Minibinder variants against YtxJ

The target is the bacillithiol system protein YtxJ from Lactobacillales.

Target sequence: MIEKITSSIELEELLQDKKDICLITSSNQCSISSLKLSKSVADAKNHSLALYQADVFQVPKLLSLYHLKPTETTILFFENGKLVSKQEL

Starting binder sequence: DAAIFAMLSGMTKRQFVEYFQALNDIGMAILDLIKDHGDLLSPRMKRRLNRIVDAIAAYMRRIHRIWQRVLARRAAEGLSDDD

Structure prediction before any mutation:
């Protein structure tokens, strides 16, 4: 199950708790390959990561914080509250 | 919001996305400044810069909300807003 984040504060709280998470950042304006997304979800589950998603139009600070483009879907992997991987789809 | 609505009503979807991206570029530049040169910035200056980033993000949310109303008006009038 993929939970939705509606503010950067929610993400900060998860990272303060040292959670291992996979955050899918997307917008209604991008197209993505469902195969690439399914692979990223499977990889997150294989590493026991909690899955989250965020709409970058609702949480635009994420674009600035992680150097994202609003026209692309990007998968962010966090370990011990630290960004360890960014995968642009 | 009436002035923003009027401005956005004159945009294509592509123009709106470019405007949204330009605002993000400013926010990224400010955060990069804090990250790369933060040892040269006072704590007070860092707080002011972070407030500016937050204000940009708030404005970006506001224009996206108003943009949804522009799109809804176009749909109600039977206009297609293709990219």
């Amino acid at each position: 199950m993929i939970e939705k984040i509606t503010s950067s504060i929610e993400l900060e709280e998860l990272l303060q708790d040292k959670k291992d998470i996979c955050l899918i950042t997307s917008s209604n304006q991008c197209s993505i390959s469902s195969l690439k997304l399914s692979k990223s979800v499977a990889d997150a589950k294989n590493h026991s990561l909690a899955l989250y998603q965020a709409d970058v139009f609702q949480v635009p600070k994420l674009l600035s914080l992680y150097h994202l483009k609003p026209t692309e879907t990007t998968i962010l992997f966090f370990e011990n509250g630290k960004l360890v991987s960014k995968q642009e789809l | 919001d009436a002035a923003i609505f009027a401005m956005l009503s004159g945009m294509t979807k592509r123009q709106f996305v470019e405007y949204f991206q330009a605002l993000n570029d400013i926010g990224m530049a400010i955060l990069d400044l804090i990250k790369d040169h933060g040892d040269l910035l006072s704590p007070r200056m860092k707080r002011r810069l972070n407030r500016i980033v937050d204000a940009i993000a708030a404005y970006m949310r506001r224009i996206h909300r108003i943009w949804q109303r522009v799109l809804a008006r176009r749909a109600a009038e039977g206009l297609s807003d293709d990219d």

None of these binders has been made or assayed; all structures and effects on binding are computed predictions.

Design 1. Valine in place of Met60, in helix 3 of the starting binder, is predicted to weaken binding greatly. The methionine rests against target Pro60, whereas the valine variant cannot be placed reliably on the target. A short, branched side chain probably fails to reach the proline ring. The starting binder remains the parent, the best design so far and the one that receives the next change.

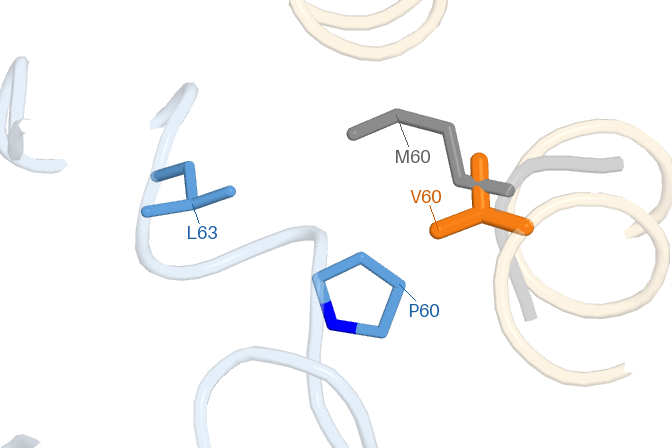
Valine (orange) in place of binder Met60 (gray), with target Pro60 and Leu63 in blue. These views use one predicted model apiece and draw its polar contacts as dashes; the description keeps to bonds found in a majority of the models.

Design 2. With glutamate in place of Asp32 in binder helix 2, the modelled interaction gets much weaker. Asp32 hydrogen-bonds to target His67, and no dependable complex emerges with glutamate. Since the charge is the same and the side chain is only a methylene longer, the exact position of the carboxylate seems to matter. The change is dropped.

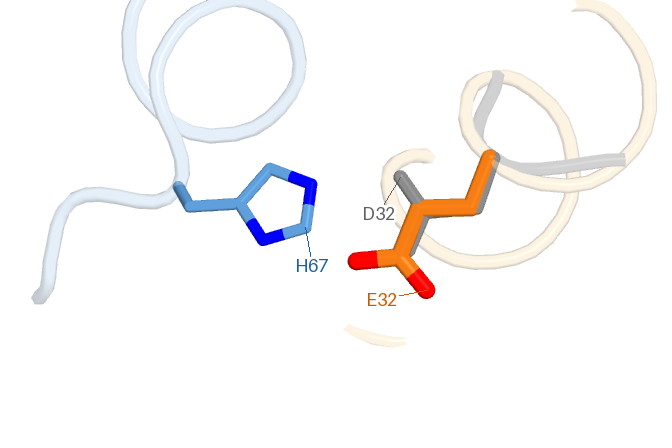
Glutamate in place of binder Asp32, overlaid on the parent's pose beside target His67.

Design 3. Histidine in place of binder Asp32 is computed to be strongly unfavorable. The binding mode becomes uncertain, so nothing can be identified as replacing the bond to target His67. Histidine can form hydrogen bonds, but its bulkier, mostly neutral ring is apparently a poor substitute for a compact carboxylate. Asp32 stays.

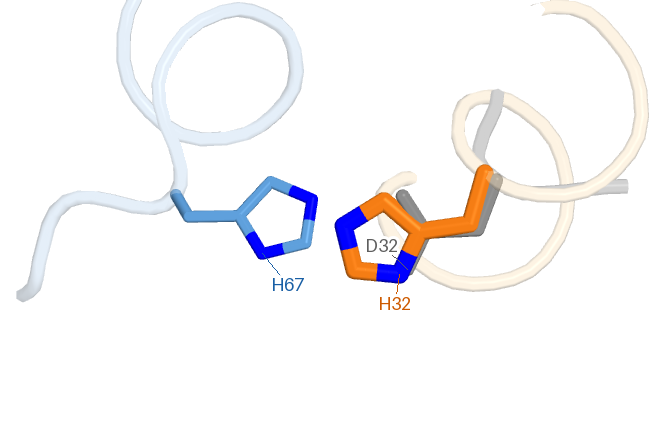
Histidine in place of binder Asp32, superimposed on the parent's pose, with target His67.

Design 4. Tryptophan in place of Phe20, in binder helix 2, is predicted to weaken binding sharply. The phenyl ring sits against a hydrophobic patch formed by target Phe57, Leu63 and Pro70. Tryptophan yields no trustworthy arrangement of the complex, which suggests that the larger indole does not fit this patch. The parent keeps its phenylalanine.

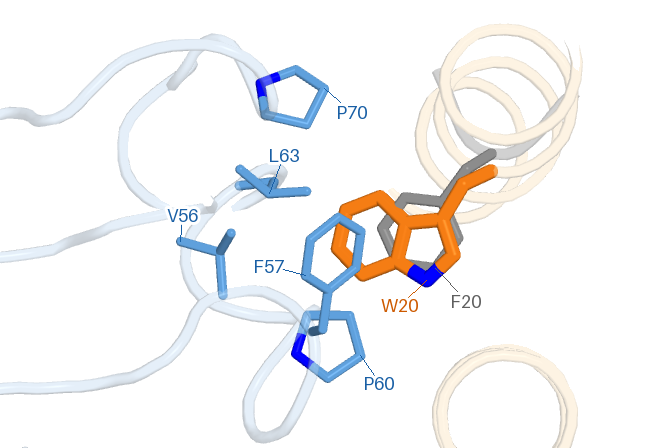
Tryptophan in place of binder Phe20, among target Val56, Phe57, Pro60, Leu63 and Pro70.

Design 5. Isoleucine in place of Arg61, in binder helix 3, is predicted to strengthen binding. Arginine lies against target Gln58 and Pro60 without forming a salt bridge. Isoleucine keeps both contacts, and binder Val53 now meets target Lys61. A compact hydrophobic side chain may supply the same packing without the cost of confining a flexible, charged one. This design becomes the parent.

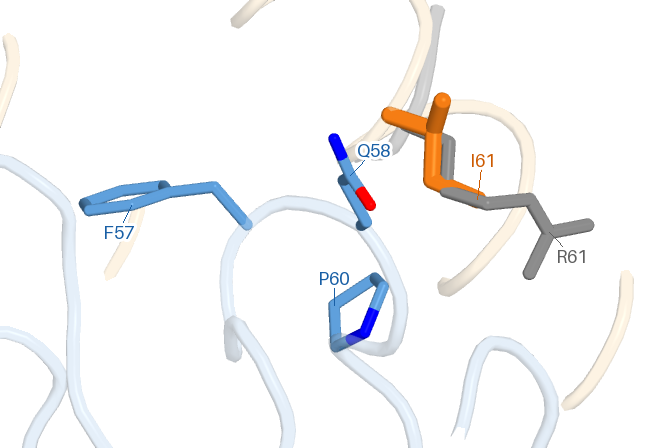
Isoleucine in place of binder Arg61, with target Phe57, Gln58 and Pro60.

Design 6. The modelled interaction gets far weaker with leucine in place of binder Asp32. Leucine branches much as aspartate does, but its side chain cannot hydrogen-bond to target His67, and the variant has no well-defined bound position. Together with the glutamate and histidine results, this suggests a need for both short reach and a polar acceptor. The change is discarded.

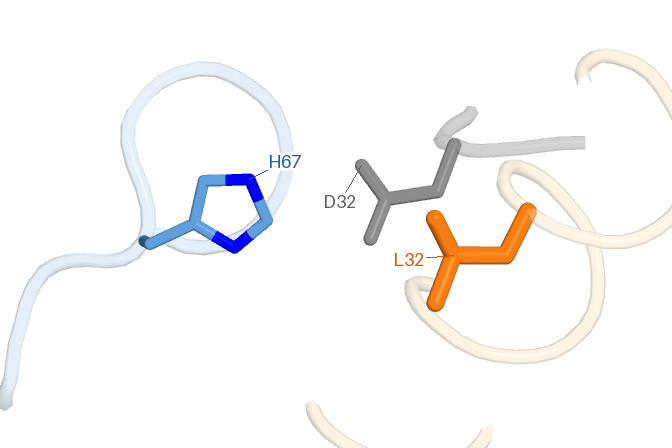
Leucine in place of binder Asp32, next to target His67.

Design 7. Tryptophan in place of Asp54, in binder helix 3, is computed to be highly unfavorable. The aspartate forms a salt bridge with target Lys61, and with tryptophan the complex is no longer predicted with confidence. Loss of the charge pair, added bulk or both could be responsible. Asp54 is retained.

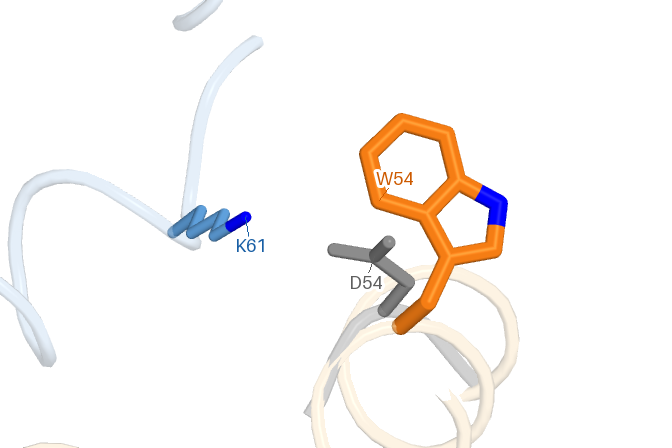
Tryptophan in place of binder Asp54, overlaid on the parent's pose near target Lys61.

Design 8. Arginine in place of Lys13, in binder helix 2, leaves predicted binding about the same. The lysine only grazes target Gln29, and the arginine makes no consistent contact. Exchanging one positive side chain for another at the rim probably gives the target little to respond to. The parent is unchanged.

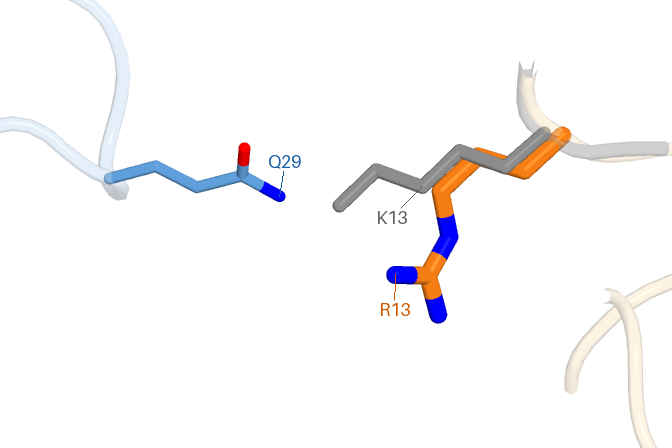
Arginine in place of binder Lys13, with target Gln29.

Design 9. Glutamine in place of Met28, in binder helix 2, is predicted to weaken binding greatly. Like methionine, glutamine lies against target Ser64 and His67. The difference appears a helical turn away, where binder Asn24 loses its hydrogen bond to the backbone of target Leu68 and gains one from its own backbone to target Ser64. The penalty may therefore come from disturbing the neighboring asparagine. Met28 stays.

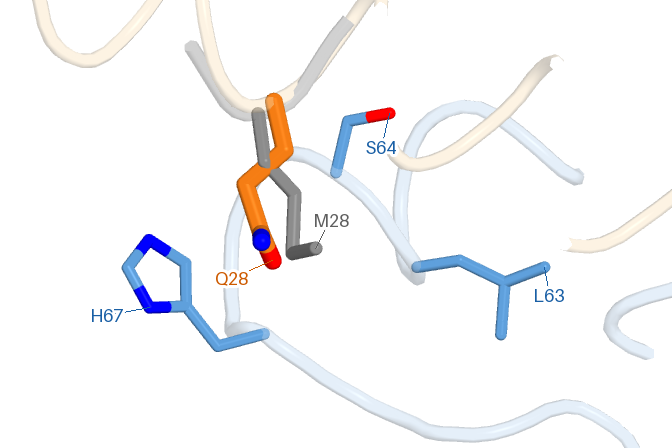
Glutamine in place of binder Met28, with target Leu63, Ser64 and His67.

Design 10. With methionine in place of Gln21 in binder helix 2, the modelled interaction gets weaker. Glutamine brushes target Lys69 and Pro70, while methionine settles more fully against Pro70. However, binder Phe20 loses contact with that proline, binder Asn24 loses its bond to the target Leu68 backbone, and binder Ala57 no longer meets target Lys61. The local gain seems to be outweighed by these losses, and the change is dropped.

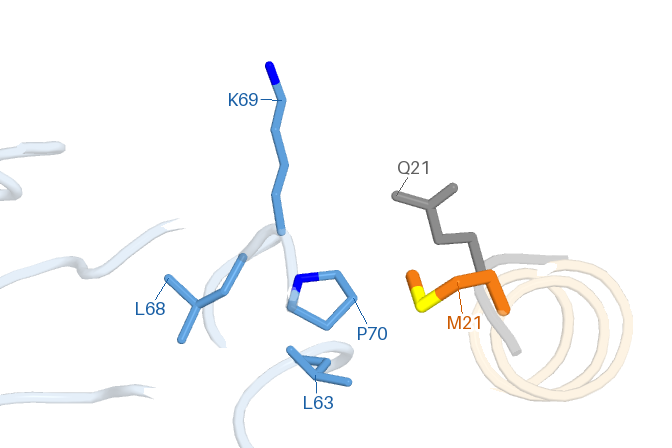
Methionine in place of binder Gln21, with target Leu63, Leu68, Lys69 and Pro70.

Design 11. Alanine in place of Asn24, in binder helix 2, is computed to be favorable. Asparagine contacts target Leu63 and hydrogen-bonds to target Ser64 and to the backbone at Ser64 and Leu68. Alanine gives up the side-chain bonds but still touches Leu63 and bonds to Ser64 through its own backbone, while binder Phe20 gains contact with target Pro60. A small, helix-favoring residue may let the surfaces fit more closely, and the asparagine's bonds may not have repaid the cost of shedding water. This design becomes the parent, carrying Ala24 and Ile61.

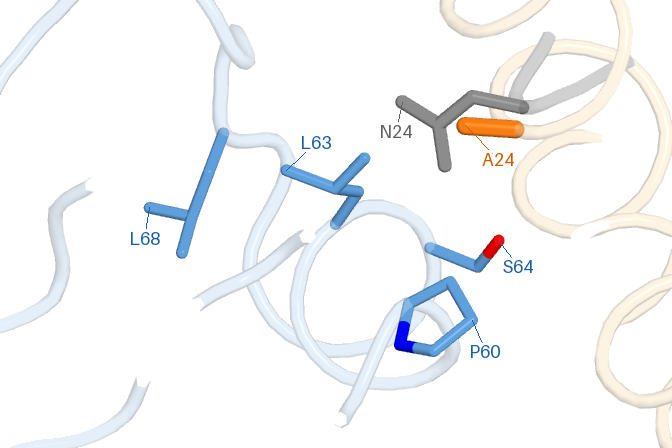
Alanine in place of binder Asn24, with target Pro60, Leu63, Ser64 and Leu68.

Design 12. Histidine in place of binder Phe20 is predicted to weaken binding severely. In this parent the phenyl ring nestles against target Phe57, Pro60 and Leu63, whereas the histidine variant has no reliable docking position. A smaller, more polar ring is probably a poor partner for these nonpolar side chains. Phe20 is kept.

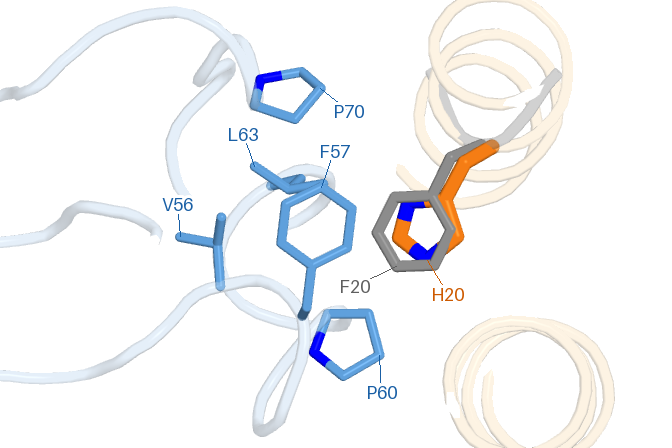
Histidine in place of binder Phe20, laid over the parent's pose, with target Val56, Phe57, Pro60, Leu63 and Pro70.

Design 13. Arginine in place of binder Lys13, now on the Ala24 parent, is computed to be roughly neutral. Here the lysine has no lasting contact and the arginine just reaches target Gln29, the reverse of design 8. So slight a contact appears to count for little whichever residue makes it. The change is not carried forward.

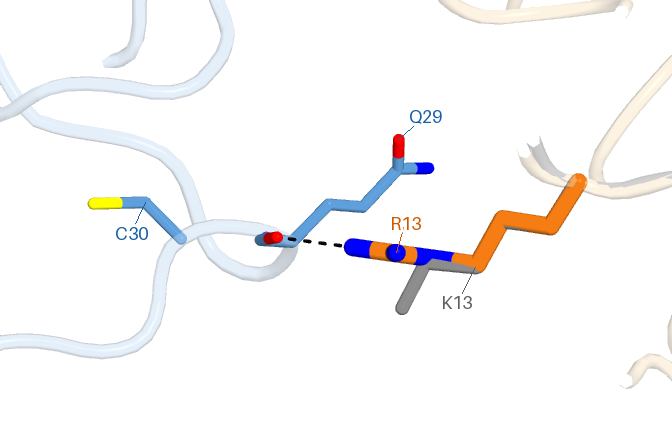
Arginine in place of binder Lys13, with target Gln29 and Cys30.

Design 14. With phenylalanine in place of Val17 in binder helix 2, the modelled interaction is essentially unchanged. Valine skims target Pro70 and Thr71, while the larger ring lies against target Phe57 and Thr71. There seems to be room for it, but the contacts do not explain why the added packing brings no benefit. The parent keeps Val17.

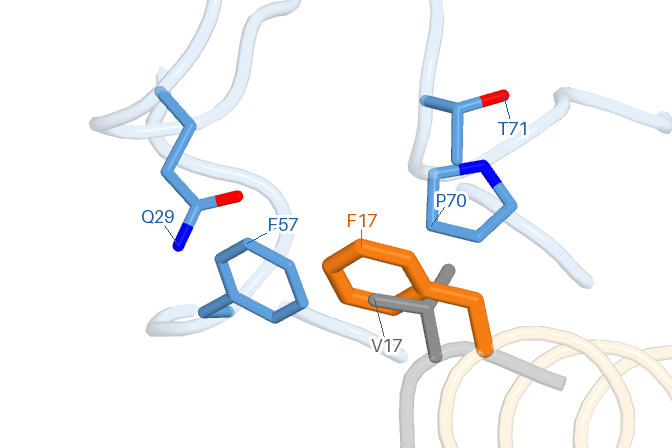
Phenylalanine in place of binder Val17, with target Gln29, Phe57, Pro70 and Thr71.

Design 15. Tyrosine in place of binder Lys13 makes little difference to predicted binding. Neither side chain engages the target consistently. Along with the arginine results, this suggests that neither positive charge nor an aromatic ring matters much here. The parent stands.

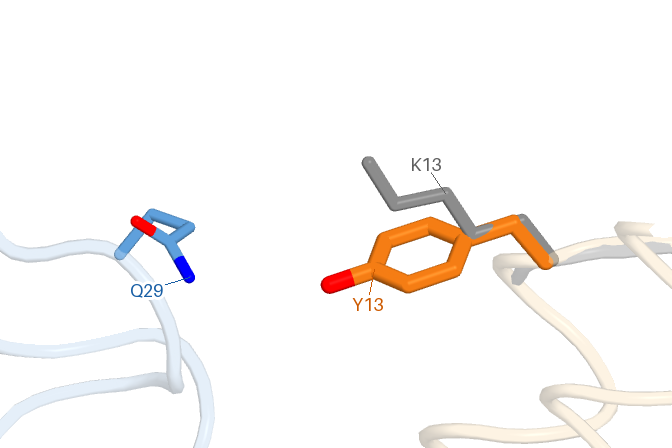
Tyrosine in place of binder Lys13, with target Gln29.

Design 16. Glutamine in place of binder Met28, this time alongside Ala24, is computed to be about neutral. Both side chains lie against target Ser64 and His67. The same change is strongly unfavorable in the prediction for design 9, whose parent differs only in having Asn24. This supports the inference that the earlier penalty depends on that neighbor. With no gain from glutamine, Met28 remains.

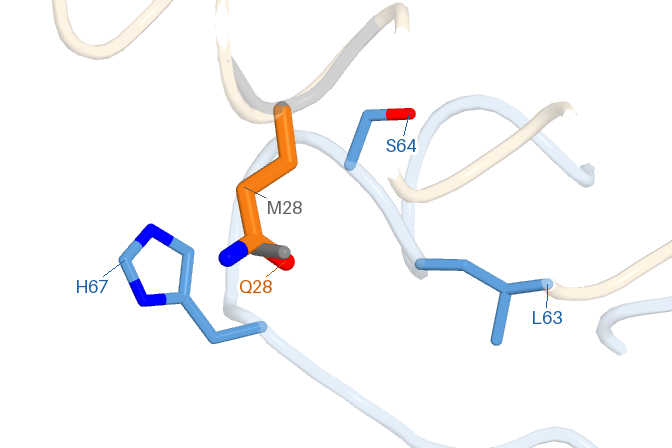
Glutamine in place of binder Met28, beside target Leu63, Ser64 and His67.

Design 17. Leucine in place of binder Phe20 makes the modelled interaction much weaker. The ring's contacts with target Phe57, Pro60 and Leu63 give way to an uncertain binding mode, so hydrophobicity alone appears insufficient. Given the tryptophan and histidine results, the patch seems to favor a flat, nonpolar ring of phenylalanine's size. The change is discarded.

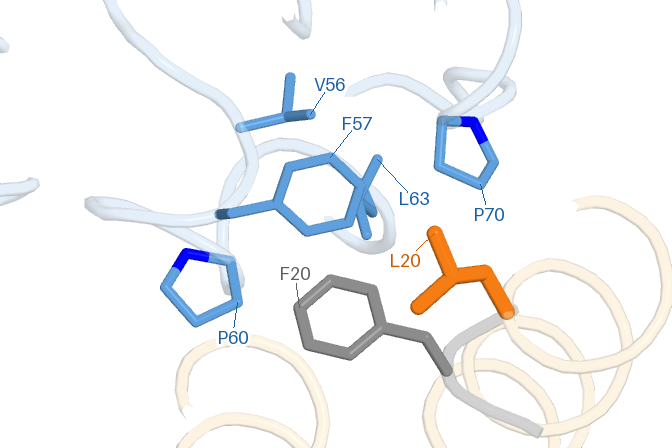
Leucine in place of binder Phe20, among target Val56, Phe57, Pro60, Leu63 and Pro70.

Design 18. Predicted binding holds about steady with methionine in place of His64 in binder helix 3. Either residue leans on target Phe57, and in the variant binder Val17 also meets target Gln29. The position probably supplies general packing that does not depend on the imidazole ring. His64 stays in the parent.

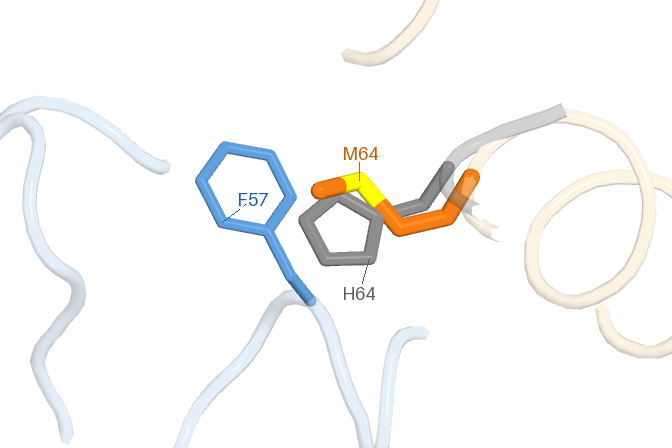
Methionine in place of binder His64, with target Phe57.

Design 19. Isoleucine in place of Leu31, in binder helix 2, is predicted to strengthen binding. Both isomers contact target Ser64 and Leu65. The new contacts appear farther along the helix, where binder Val17 meets target Gln29 and binder Gln21 meets target Lys69. Moving the side-chain branch closer to the backbone may adjust how the whole helix sits on the target. The change is kept.

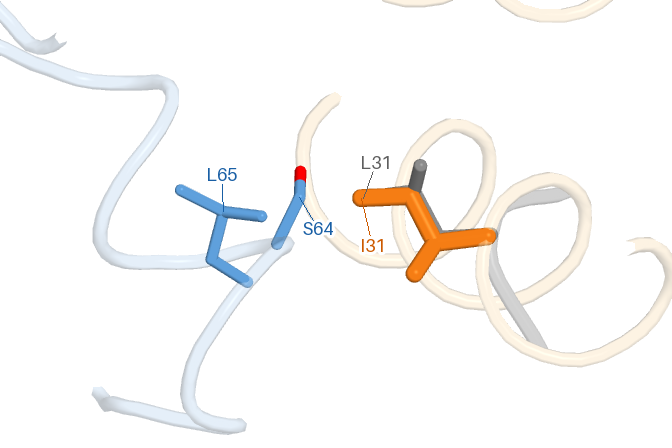
Isoleucine in place of binder Leu31, with target Ser64 and Leu65.

The best design overall is design 19, which combines alanine in place of Asn24, isoleucine in place of Leu31 and isoleucine in place of Arg61. It is predicted to bind much more strongly than the starting binder, and its interface is modelled with confidence.

Final binder sequence: DAAIFAMLSGMTKRQFVEYFQALADIGMAIIDLIKDHGDLLSPRMKRRLNRIVDAIAAYMIRIHRIWQRVLARRAAEGLSDDD

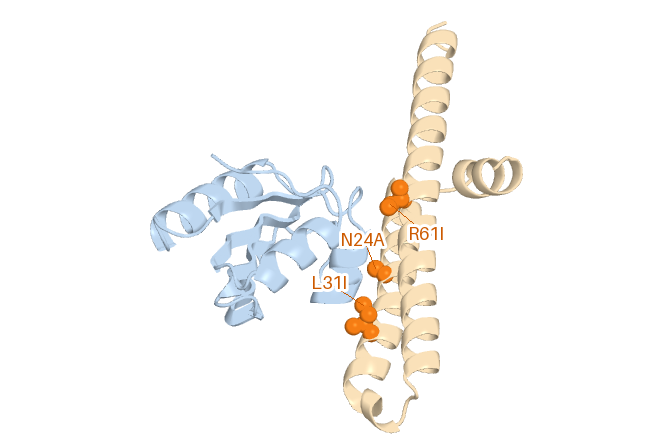
The whole final complex, with the target pale blue, the binder pale orange and the side chains that differ from the start as orange spheres.

The predictions favor a binder whose helices 2 and 3 cover the target from Phe57 to Pro70 with closely fitted, largely nonpolar side chains. Binder position 20 calls for phenylalanine against target Phe57, Pro60 and Leu63. Methionine at binder position 60 and isoleucine at 61 suit target Pro60. Along target Leu63, Ser64 and Leu65, the preferred binder residues are a small alanine at 24 and isoleucine at 31. The polar contacts worth preserving are binder Asp32 with target His67 and binder Asp54 with target Lys61. Binder Gln21, which in the final model hydrogen-bonds to the target Leu68 backbone, is also favored over methionine.

On the binder, the predictions argue against tryptophan, histidine or leucine at 20, glutamate, histidine or leucine at 32, tryptophan at 54 and valine at 60. Glutamine at 28 is tolerated beside Ala24 but is very costly beside Asn24, making methionine the safer choice. Positions 13, 17 and 64 accept the changes tried without benefit. Overall, the models favor compact side chains that fit the existing interface, with the phenyl ring and the aspartate contacts left intact.